# Designing an antibody Fv against gamma-glutamylcyclotransferase

Target, gamma-glutamylcyclotransferase from a Thermoprotei archaeon: MMELLFVYGSLKRGCSGHRVLLEARAKFICNARTTEKFDVEVLGGYPAAVPSSCGVQLEGELYEVEDLSIVDYYEDVPELYERVMVEVVCRDGRRFRAWMYVAKRT

Starting Fv, with heavy (HC) and light (LC) chains each numbered sequentially: VH: EVQLVESGGGLVQPGGSLRLSCAASGFTFGIYGIHWVRQAPGKGLEWVASIQIVVGDTYYADSVKGRFTISADTSKNTAYLQMNSLRAEDTAVYYCARRGTGSAYYWGQGTLVTVSS VL: DIQMTQSPSSLSASVGDRVTITCRASQRKRYVYALAWYQQKPGKAPKLLIYSASTLQSGVPSRFSGSRSGTDFTLTISSLQPEDFATYYCQQRQKRTVGTFGQGTKVEIK

The two are predicted to dock like this:
Amino acid sequence: MMELLFVYGSLKRGCSGHRVLLEARAKFICNARTTEKFDVEVLGGYPAAVPSSCGVQLEGELYEVEDLSIVDYYEDVPELYERVMVEVVCRDGRRFRAWMYVAKRT
Amino acid sequence: EVQLVESGGGLVQPGGSLRLSCAASGFTFGIYGIHWVRQAPGKGLEWVASIQIVVGDTYYADSVKGRFTISADTSKNTAYLQMNSLRAEDTAVYYCARRGTGSAYYWGQGTLVTVSS
Amino acid sequence: DIQMTQSPSSLSASVGDRVTITCRASQRKRYVYALAWYQQKPGKAPKLLIYSASTLQSGVPSRFSGSRSGTDFTLTISSLQPEDFATYYCQQRQKRTVGTFGQGTKVEIK
């Protein structure tokens, strides 16, 4: 099943985790930003988004992904991270609803 | 079904070396993380090392850094733990484990390493 | 690294008793603790009981429960059964399964 994934951290092109997207047979769609606002915290050396009305829109990359279960495993879902659905806007103006990984709150 | 089979344990003198193997079957080896966890006789569980095969990242407990090396050979569906400069406190049953899609782990049967003069 | 201090190291109990085991983390972290509870019997690999501090693993009897208060985590067995005499471990993980185990609690028949 094809899903849309917005990435803002280690999964981005040129970053340490990007190979995970290759294993998930991801295709790049666009550079994008979220319409919703987040704070970004560094947790264990990795950036983690947390929803925050006082935060910022995140810059990142939008992908079409064939197998999100591979990415879920890499992100340690469901224990440490969860997927949430967010709206993103490509730099060309196209809008999409896409999954994004956020740190799980307790 | 997911199976993990450890081998390579035995008796070794302090300062010696040993290589453990974890042969994997029943899953796509290159996607998952493989972990070594040990248990000294009559003692608790201690995480030793991890490898995230897809990205090649490795992680070690402080007690083994610089002495142990975890690796994987995807062509053989096998992970390895190279143990150098062994000490008596390394005596344990060594388990190989893989985290499932949830939080449960698949565990091997364990292989005993005895470090003794 | 976060150290997990588990207590008691052992306890004796009778069938039907309520048993409580505690793990304490050495530091408070700002996000979710990935804390699990395991049961281990001699000669066997550990078996997951509870994950994410309080979520019961599928197939585990409902007499097992987990809870959290700050840096204190508790495993409770509401009515001890003969098959529950075993050693119990807590485990705290950070991302990519880097983890620390508690020292274990041996539950013995009185």

All structures and binding outcomes here come from building and scoring computer models, not from measurement.

## CDR-H2 and the light-chain arginines

Trial 1. What does HC p.Val54Leu + HC p.Asp57Glu do to the starting design?

Result: Predicted binding is stronger, and this design becomes the incumbent, the best so far and the base for further edits. In CDR-H2, HC Leu54 rests on the target's helical Val20 and Glu23, as valine did. HC Asp57 had no steady partner, whereas glutamate hydrogen-bonds to target Ser16. Its extra reach may help, though either edit could be responsible.

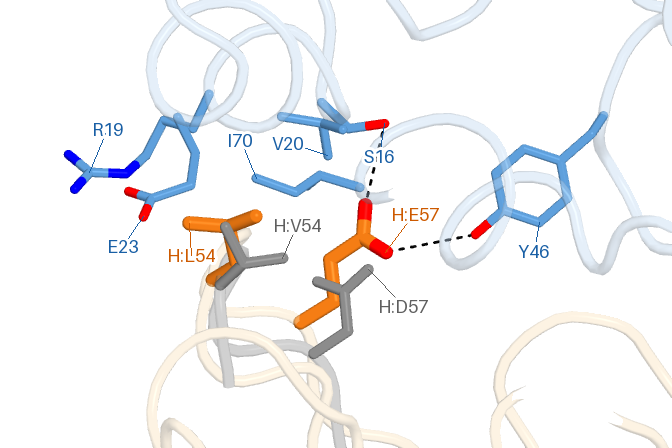
HC p.Val54Leu + HC p.Asp57Glu near target Ser16, Val20 and Glu23, with old side chains gray, new ones orange and target residues blue. Only one of the repeated predictions is pictured each time, with dashes for its possible hydrogen bonds; the text goes by what most predictions agree on, which may be fewer bonds.

Trial 2. How does LC p.Arg30His + LC p.Arg93Tyr compare with the incumbent?

Result: It ranks lower and is dropped. In CDR-L1, LC His30 loses arginine's salt bridge to target Glu41 and its backbone hydrogen bond to Thr106. In CDR-L3, LC Tyr93 replaces salt bridges to target Asp76 and Glu79 with a hydrogen bond to Asp76 and packing against Asp76 and Leu80. These neutral contacts probably compensate poorly for the lost charge pairing.

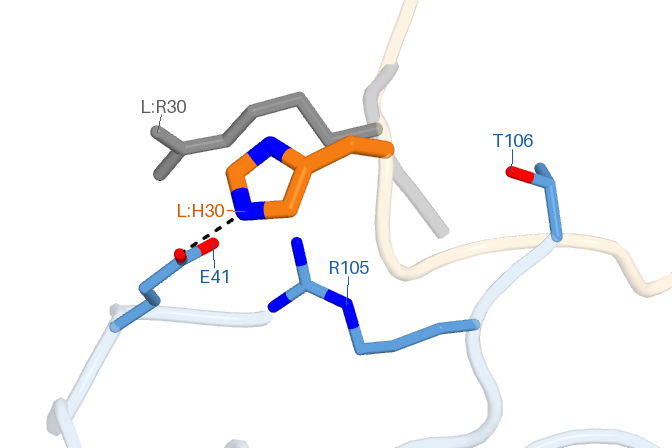
LC p.Arg30His with target Glu41, Arg105 and Thr106.

Trial 3. What follows from HC p.Tyr59Thr + LC p.Arg93His?

Result: Computed binding goes down, so the incumbent stays. The shorter HC Thr59 lacks tyrosine's hydrogen bond to target Tyr46. LC His93 lies against target Leu80 without bridging to Asp76 or Glu79, and HC Arg99 loses contacts with target Tyr73. The cost could come from either edit.

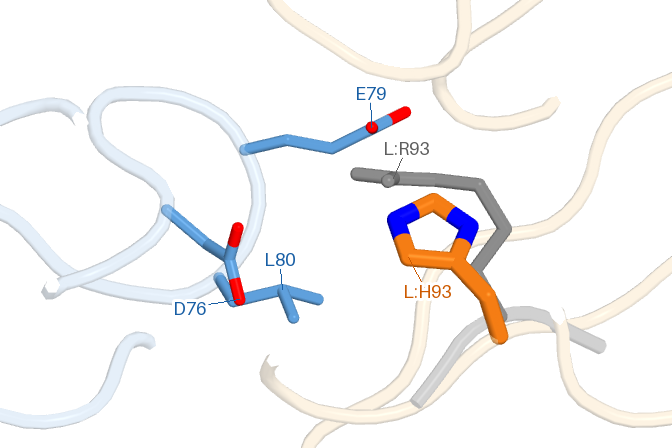
LC p.Arg93His with target Asp76, Glu79 and Leu80.

Trial 4. How does CDR-H2 respond to HC p.Leu54Tyr + HC p.Val55Leu?

Result: Predicted binding is much weaker, and neither edit is kept. HC Tyr54 meets target Arg19 and Glu23, where leucine met Val20 and Glu23. HC Leu55 presses on target Gly17 and Tyr74, which valine only grazed. The added bulk may fit poorly against these helices, but the contacts alone do not explain so large a fall.

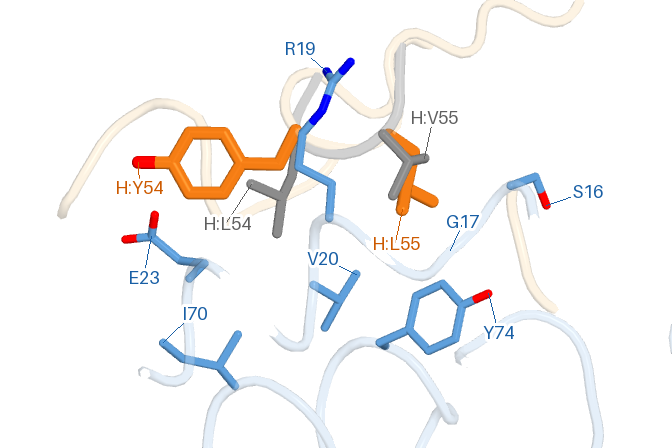
HC p.Leu54Tyr + HC p.Val55Leu with target Gly17, Arg19, Val20, Glu23 and Tyr74.

## Around target Tyr73 and Asp76

Trial 5. Where does HC p.Arg99His + LC p.Leu35Tyr rank?

Result: About level with the incumbent, which is retained. In CDR-H3, HC Arg99 lies against target Tyr73, hydrogen-bonds to its backbone and forms a salt bridge with Asp76; histidine only brushes both residues. LC Tyr35, like leucine, hardly reaches target Glu79. Meanwhile LC Tyr31 gains packing against target Val50, Lys104 and Arg105, which may offset the loss.

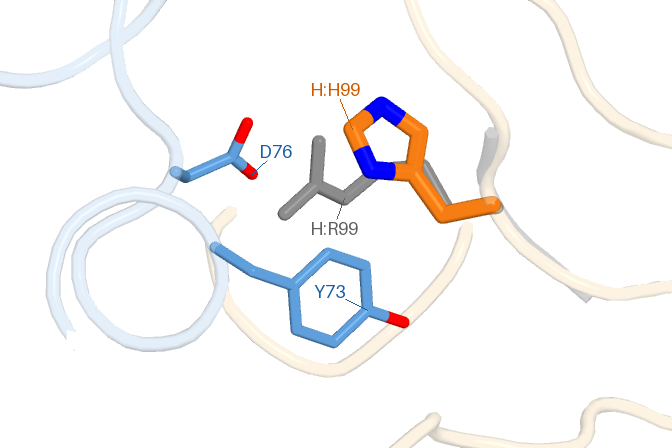
HC p.Arg99His with target Tyr73 and Asp76.

Trial 6. What happens with HC p.Arg99Phe + LC p.Arg93Asp?

Result: The design ranks far lower and is discarded. Both arginines formed salt bridges with target Asp76, and LC Arg93 also paired with target Glu79. The new complex is too uncertain for its contacts to be read. Removing positive charge while adding a carboxylate beside this acidic patch is a plausible cause.

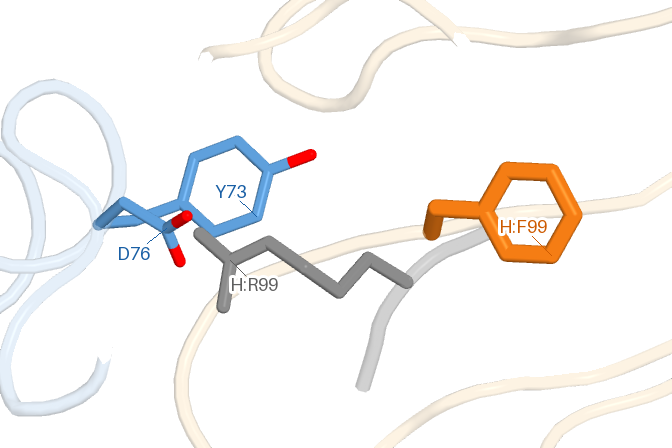
HC p.Arg99Phe with target Tyr73 and Asp76.

## The target's strands and helices

Trial 7. What is the effect of HC p.Val55Thr + LC p.Tyr31Phe?

Result: Computed binding goes up, and both edits enter the incumbent. HC Thr55 settles against target Gly17, which valine only skimmed, and HC Glu57 gains a hydrogen bond to target Tyr74. LC Phe31 keeps tyrosine's contact with target Leu43 and adds Glu41, Val50, Ala103 and Arg105. Losing the hydroxyl may let the ring sit closer to the strands, although the edits' contributions cannot be separated.

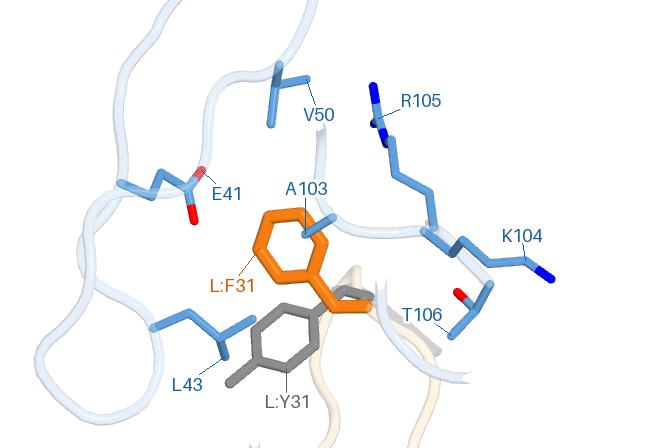
LC p.Tyr31Phe with target Glu41, Leu43, Val50, Ala103 and Arg105.

Trial 8. How does HC p.Gly33Glu fare on its own?

Result: It ranks higher and is carried forward. Glycine at this CDR-H1 position made only glancing contact with target Tyr73. HC Glu33 packs against that tyrosine and makes a backbone hydrogen bond to it. Nearby, HC Gln52 and HC Thr55 gain contact with target Tyr74. With no new salt bridge, the benefit probably comes from a snugger fit along this helix.

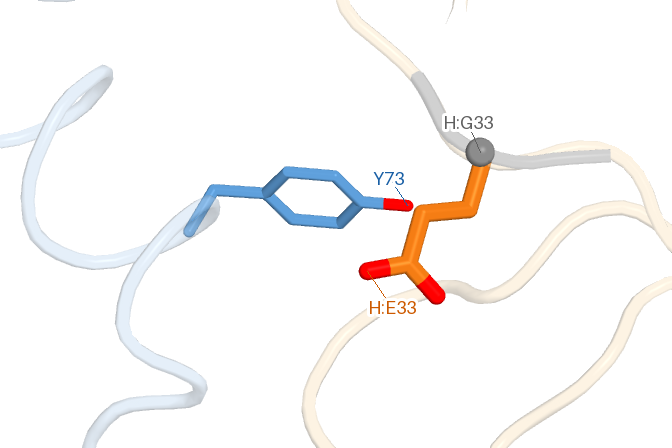
HC p.Gly33Glu with target Tyr73.

Trial 9. What comes of HC p.Ile31Met + HC p.Gln52Ser?

Result: Predicted binding is about the same, and the incumbent stands. HC Met31 keeps isoleucine's contact with target Glu23 and extends to Ile70. The short HC Ser52 gives up glutamine's packing against target Tyr74. Gain and loss may cancel, or neither may matter much.

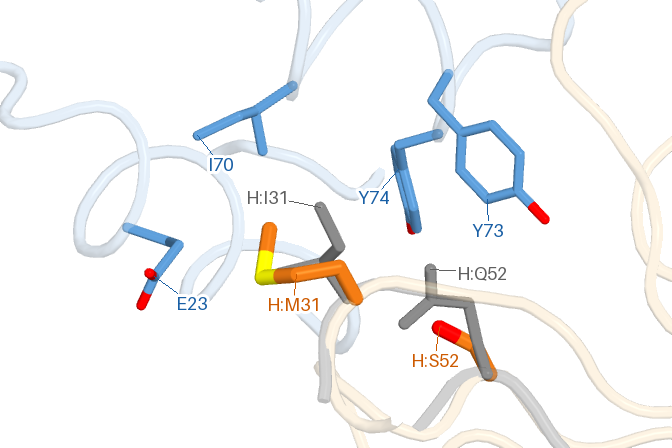
HC p.Ile31Met + HC p.Gln52Ser with target Glu23, Ile70, Tyr73 and Tyr74.

## CDR-H3, CDR-H1 and the light-chain loops

Trial 10. How does the design respond to HC p.Arg99Gly + LC p.Ser52Ala?

Result: Computed binding goes down sharply, and the pair is rejected. HC Gly99 retains a backbone hydrogen bond to target Tyr73 but has no side chain to pack there or pair with Asp76. In CDR-L2, LC Ala52 stays against target Glu79 but loses the hydrogen bond from serine's hydroxyl. HC Glu33 and HC Glu57 also lose packing against target Tyr73 and Tyr74, respectively, suggesting wider loosening.

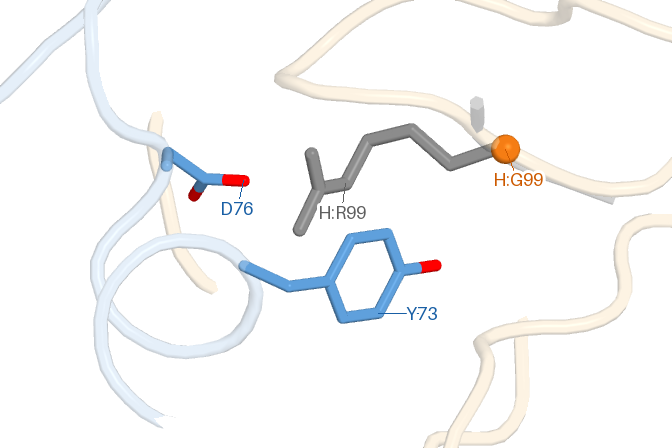
HC p.Arg99Gly with target Tyr73 and Asp76.

Trial 11. Where does HC p.Ile31Met + LC p.Arg30Glu place?

Result: It ranks lower, leaving the incumbent in place. HC Met31 again adds target Ile70. LC Glu30 touches target Leu43 but loses arginine's salt bridge to Glu41 and its backbone bond to Thr106. Since the methionine appeared in a neutral pair in trial 9, charge reversal near target Glu41 is the likelier cause, even though it removes a like-charge approach to target Arg105.

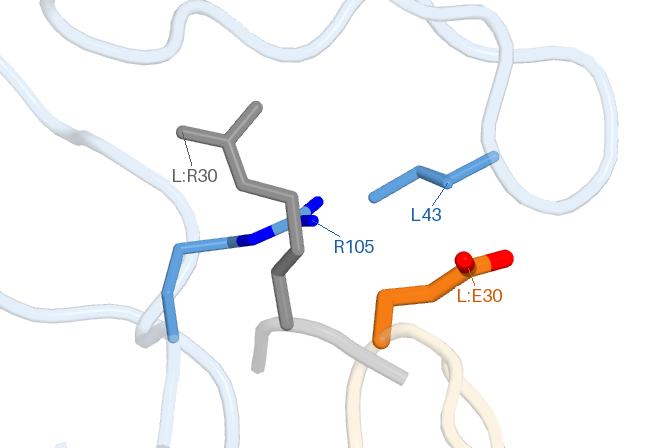
LC p.Arg30Glu with target Leu43 and Arg105, the old binder laid onto the new pose.

Trial 12. What does HC p.Gly102His + LC p.Leu35Asn do?

Result: The ranking hardly moves, and the edits are not adopted. HC His102, like glycine, stays at the fringe of target Glu79. LC Asn35 just brushes that residue, where leucine had no steady contact. Neighboring HC Ser103 trades hydrogen bonding to target Glu79 for Asp76. Both edited sites seem peripheral enough to tolerate these side chains.

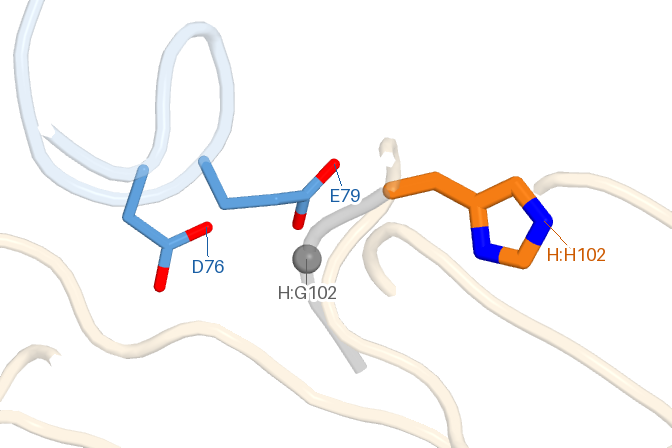
HC p.Gly102His with target Asp76 and Glu79.

Trial 13. How does HC p.Glu33Tyr + LC p.Leu35Ala compare?

Result: Predicted binding is weaker, so the incumbent remains. HC Tyr33 lies against target Tyr73 and Tyr74 and bonds to the latter's backbone, but the backbone bond to Tyr73 disappears. HC Ile31, HC Thr55 and HC Glu57 lose contacts with target Glu23, Tyr74 and Tyr46, respectively. LC position 35 has no steady partner before or after. The bulky ring may therefore be disturbing its neighbors, though an indirect effect of the alanine is possible.

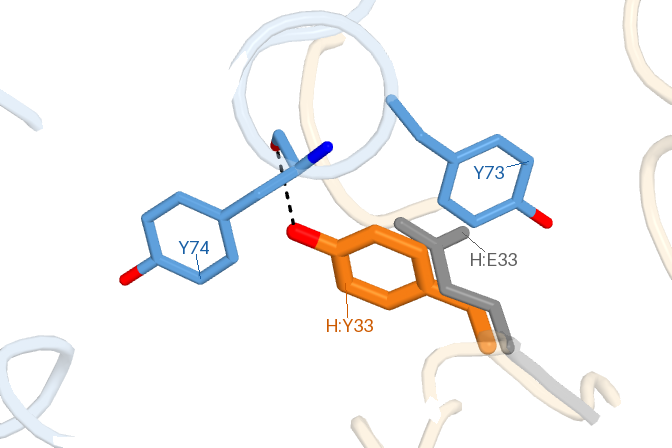
HC p.Glu33Tyr with target Tyr73 and Tyr74.

Trial 14. What is the effect of HC p.Arg99Pro alone?

Result: The design ranks far lower and is set aside. HC Pro99 only grazes target Tyr73, losing arginine's hydrogen bonds there and its salt bridge to Asp76. New contacts from HC Glu33 and LC Arg96 to target Tyr73 do not make up the difference. Proline lacks an amide hydrogen and constrains the backbone, so the damage probably goes beyond lost charge.

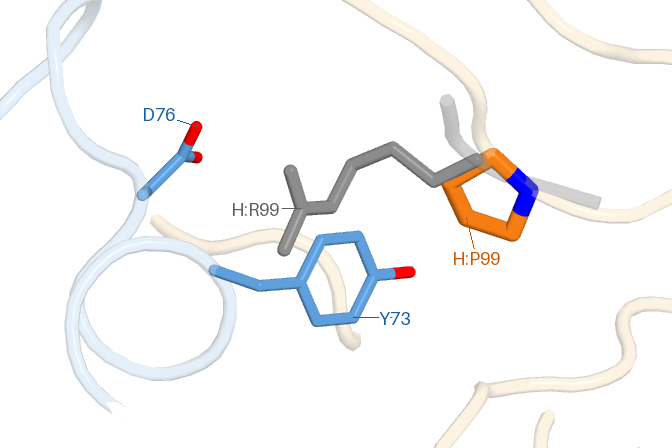
HC p.Arg99Pro with target Tyr73 and Asp76.

Trial 15. What about HC p.Arg99Pro + LC p.Arg30His?

Result: Predicted binding is far weaker than the incumbent's, and both edits are dropped. HC Pro99 again loses the hold on target Tyr73 and Asp76. LC His30 gives up target Glu41 and keeps only a faint contact with Thr106. Proline alone caused a large fall, so the histidine's share is unclear.

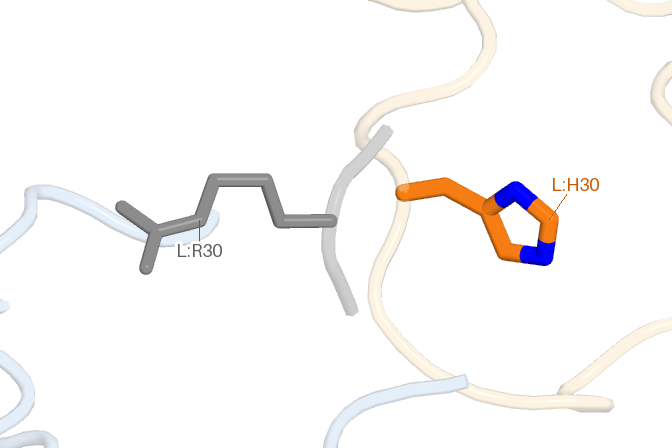
LC p.Arg30His, the old binder laid onto the new pose, with no target residue near enough to draw.

## CDR-L1 and CDR-L3 along the strands

Trial 16. What follows from LC p.Phe31Asn + LC p.Val32Gly?

Result: Computed binding holds roughly steady, and the incumbent is kept. LC Asn31 still meets target Val50 and Ala103 but no longer Glu41, Leu43 or Arg105. LC Gly32 loses valine's packing against target Lys104 and Arg105 while preserving the backbone-to-backbone hydrogen bond with Lys104. That bond may help hold the loop, but the contacts do not explain why losing so much packing costs so little.

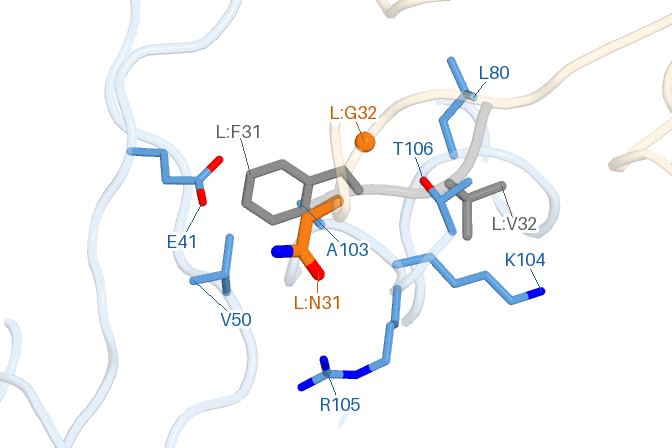
LC p.Phe31Asn + LC p.Val32Gly with target Glu41, Val50, Ala103, Lys104 and Arg105.

Trial 17. How does LC p.Arg96Lys fare?

Result: It ranks about the same and is not adopted. LC Arg96 lies against target Tyr46 and Tyr74, whereas lysine keeps only Tyr46. Both side chains are long and positively charged, which suits an aromatic surface and may explain the tolerance.

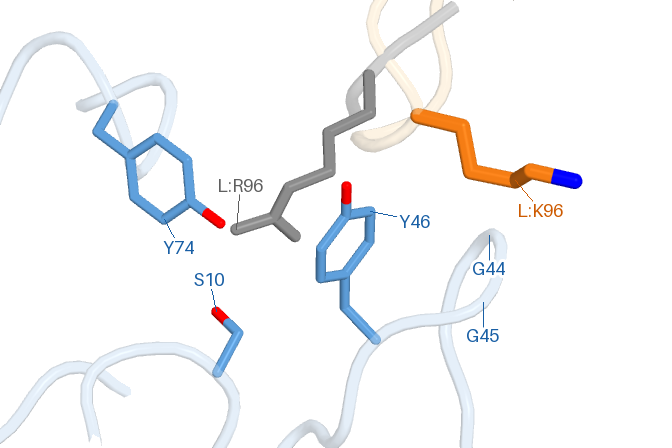
LC p.Arg96Lys with target Ser10, Gly44, Gly45, Tyr46 and Tyr74.

## The whole interface

The overall best is the incumbent from trial 8, carrying HC p.Gly33Glu + HC p.Val54Leu + HC p.Val55Thr + HC p.Asp57Glu + LC p.Tyr31Phe. It ranks far higher than the start, and its interface is predicted with confidence.

Final sequence: VH: EVQLVESGGGLVQPGGSLRLSCAASGFTFGIYEIHWVRQAPGKGLEWVASIQILTGETYYADSVKGRFTISADTSKNTAYLQMNSLRAEDTAVYYCARRGTGSAYYWGQGTLVTVSS VL: DIQMTQSPSSLSASVGDRVTITCRASQRKRFVYALAWYQQKPGKAPKLLIYSASTLQSGVPSRFSGSRSGTDFTLTISSLQPEDFATYYCQQRQKRTVGTFGQGTKVEIK

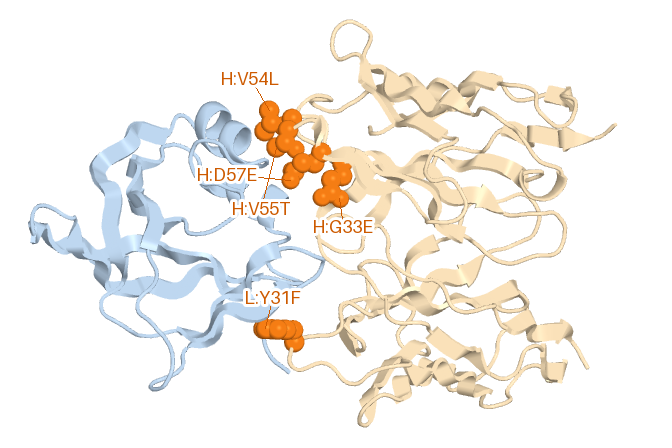
The final complex, with the target pale blue, the binder pale orange and side chains that differ from the start as orange spheres.

The predictions favor positive side chains facing the target's acidic residues: HC Arg99 at Asp76, LC Arg93 at Asp76 and Glu79, and LC Arg30 at Glu41. Every design replacing LC Arg30 or LC Arg93 ranks lower, though always with a second edit present. Histidine at HC 99 is tolerated in one pairing, so that salt bridge may be replaceable.

Along the target's helices, the predictions favor close fit without excess bulk. HC Glu33 against target Tyr73 is the only gain isolated by a single edit. The other preferences come from paired edits: aliphatic HC Leu54 on target Val20 and Glu23, small HC Thr55 on target Gly17, and HC Glu57 hydrogen-bonding to target Ser16, Tyr46 and Tyr74. On the strands, hydrophobic LC Phe31 belongs to a favored pair, although smaller residues at LC 31 and 32 together do about as well.

For stronger predicted binding, avoid proline at HC 99. On the evidence of paired edits, also avoid glycine or phenylalanine there, acidic residues at LC 30 and 93, tyrosine at HC 33, and enlarging HC Leu54 and its neighbor at 55 together.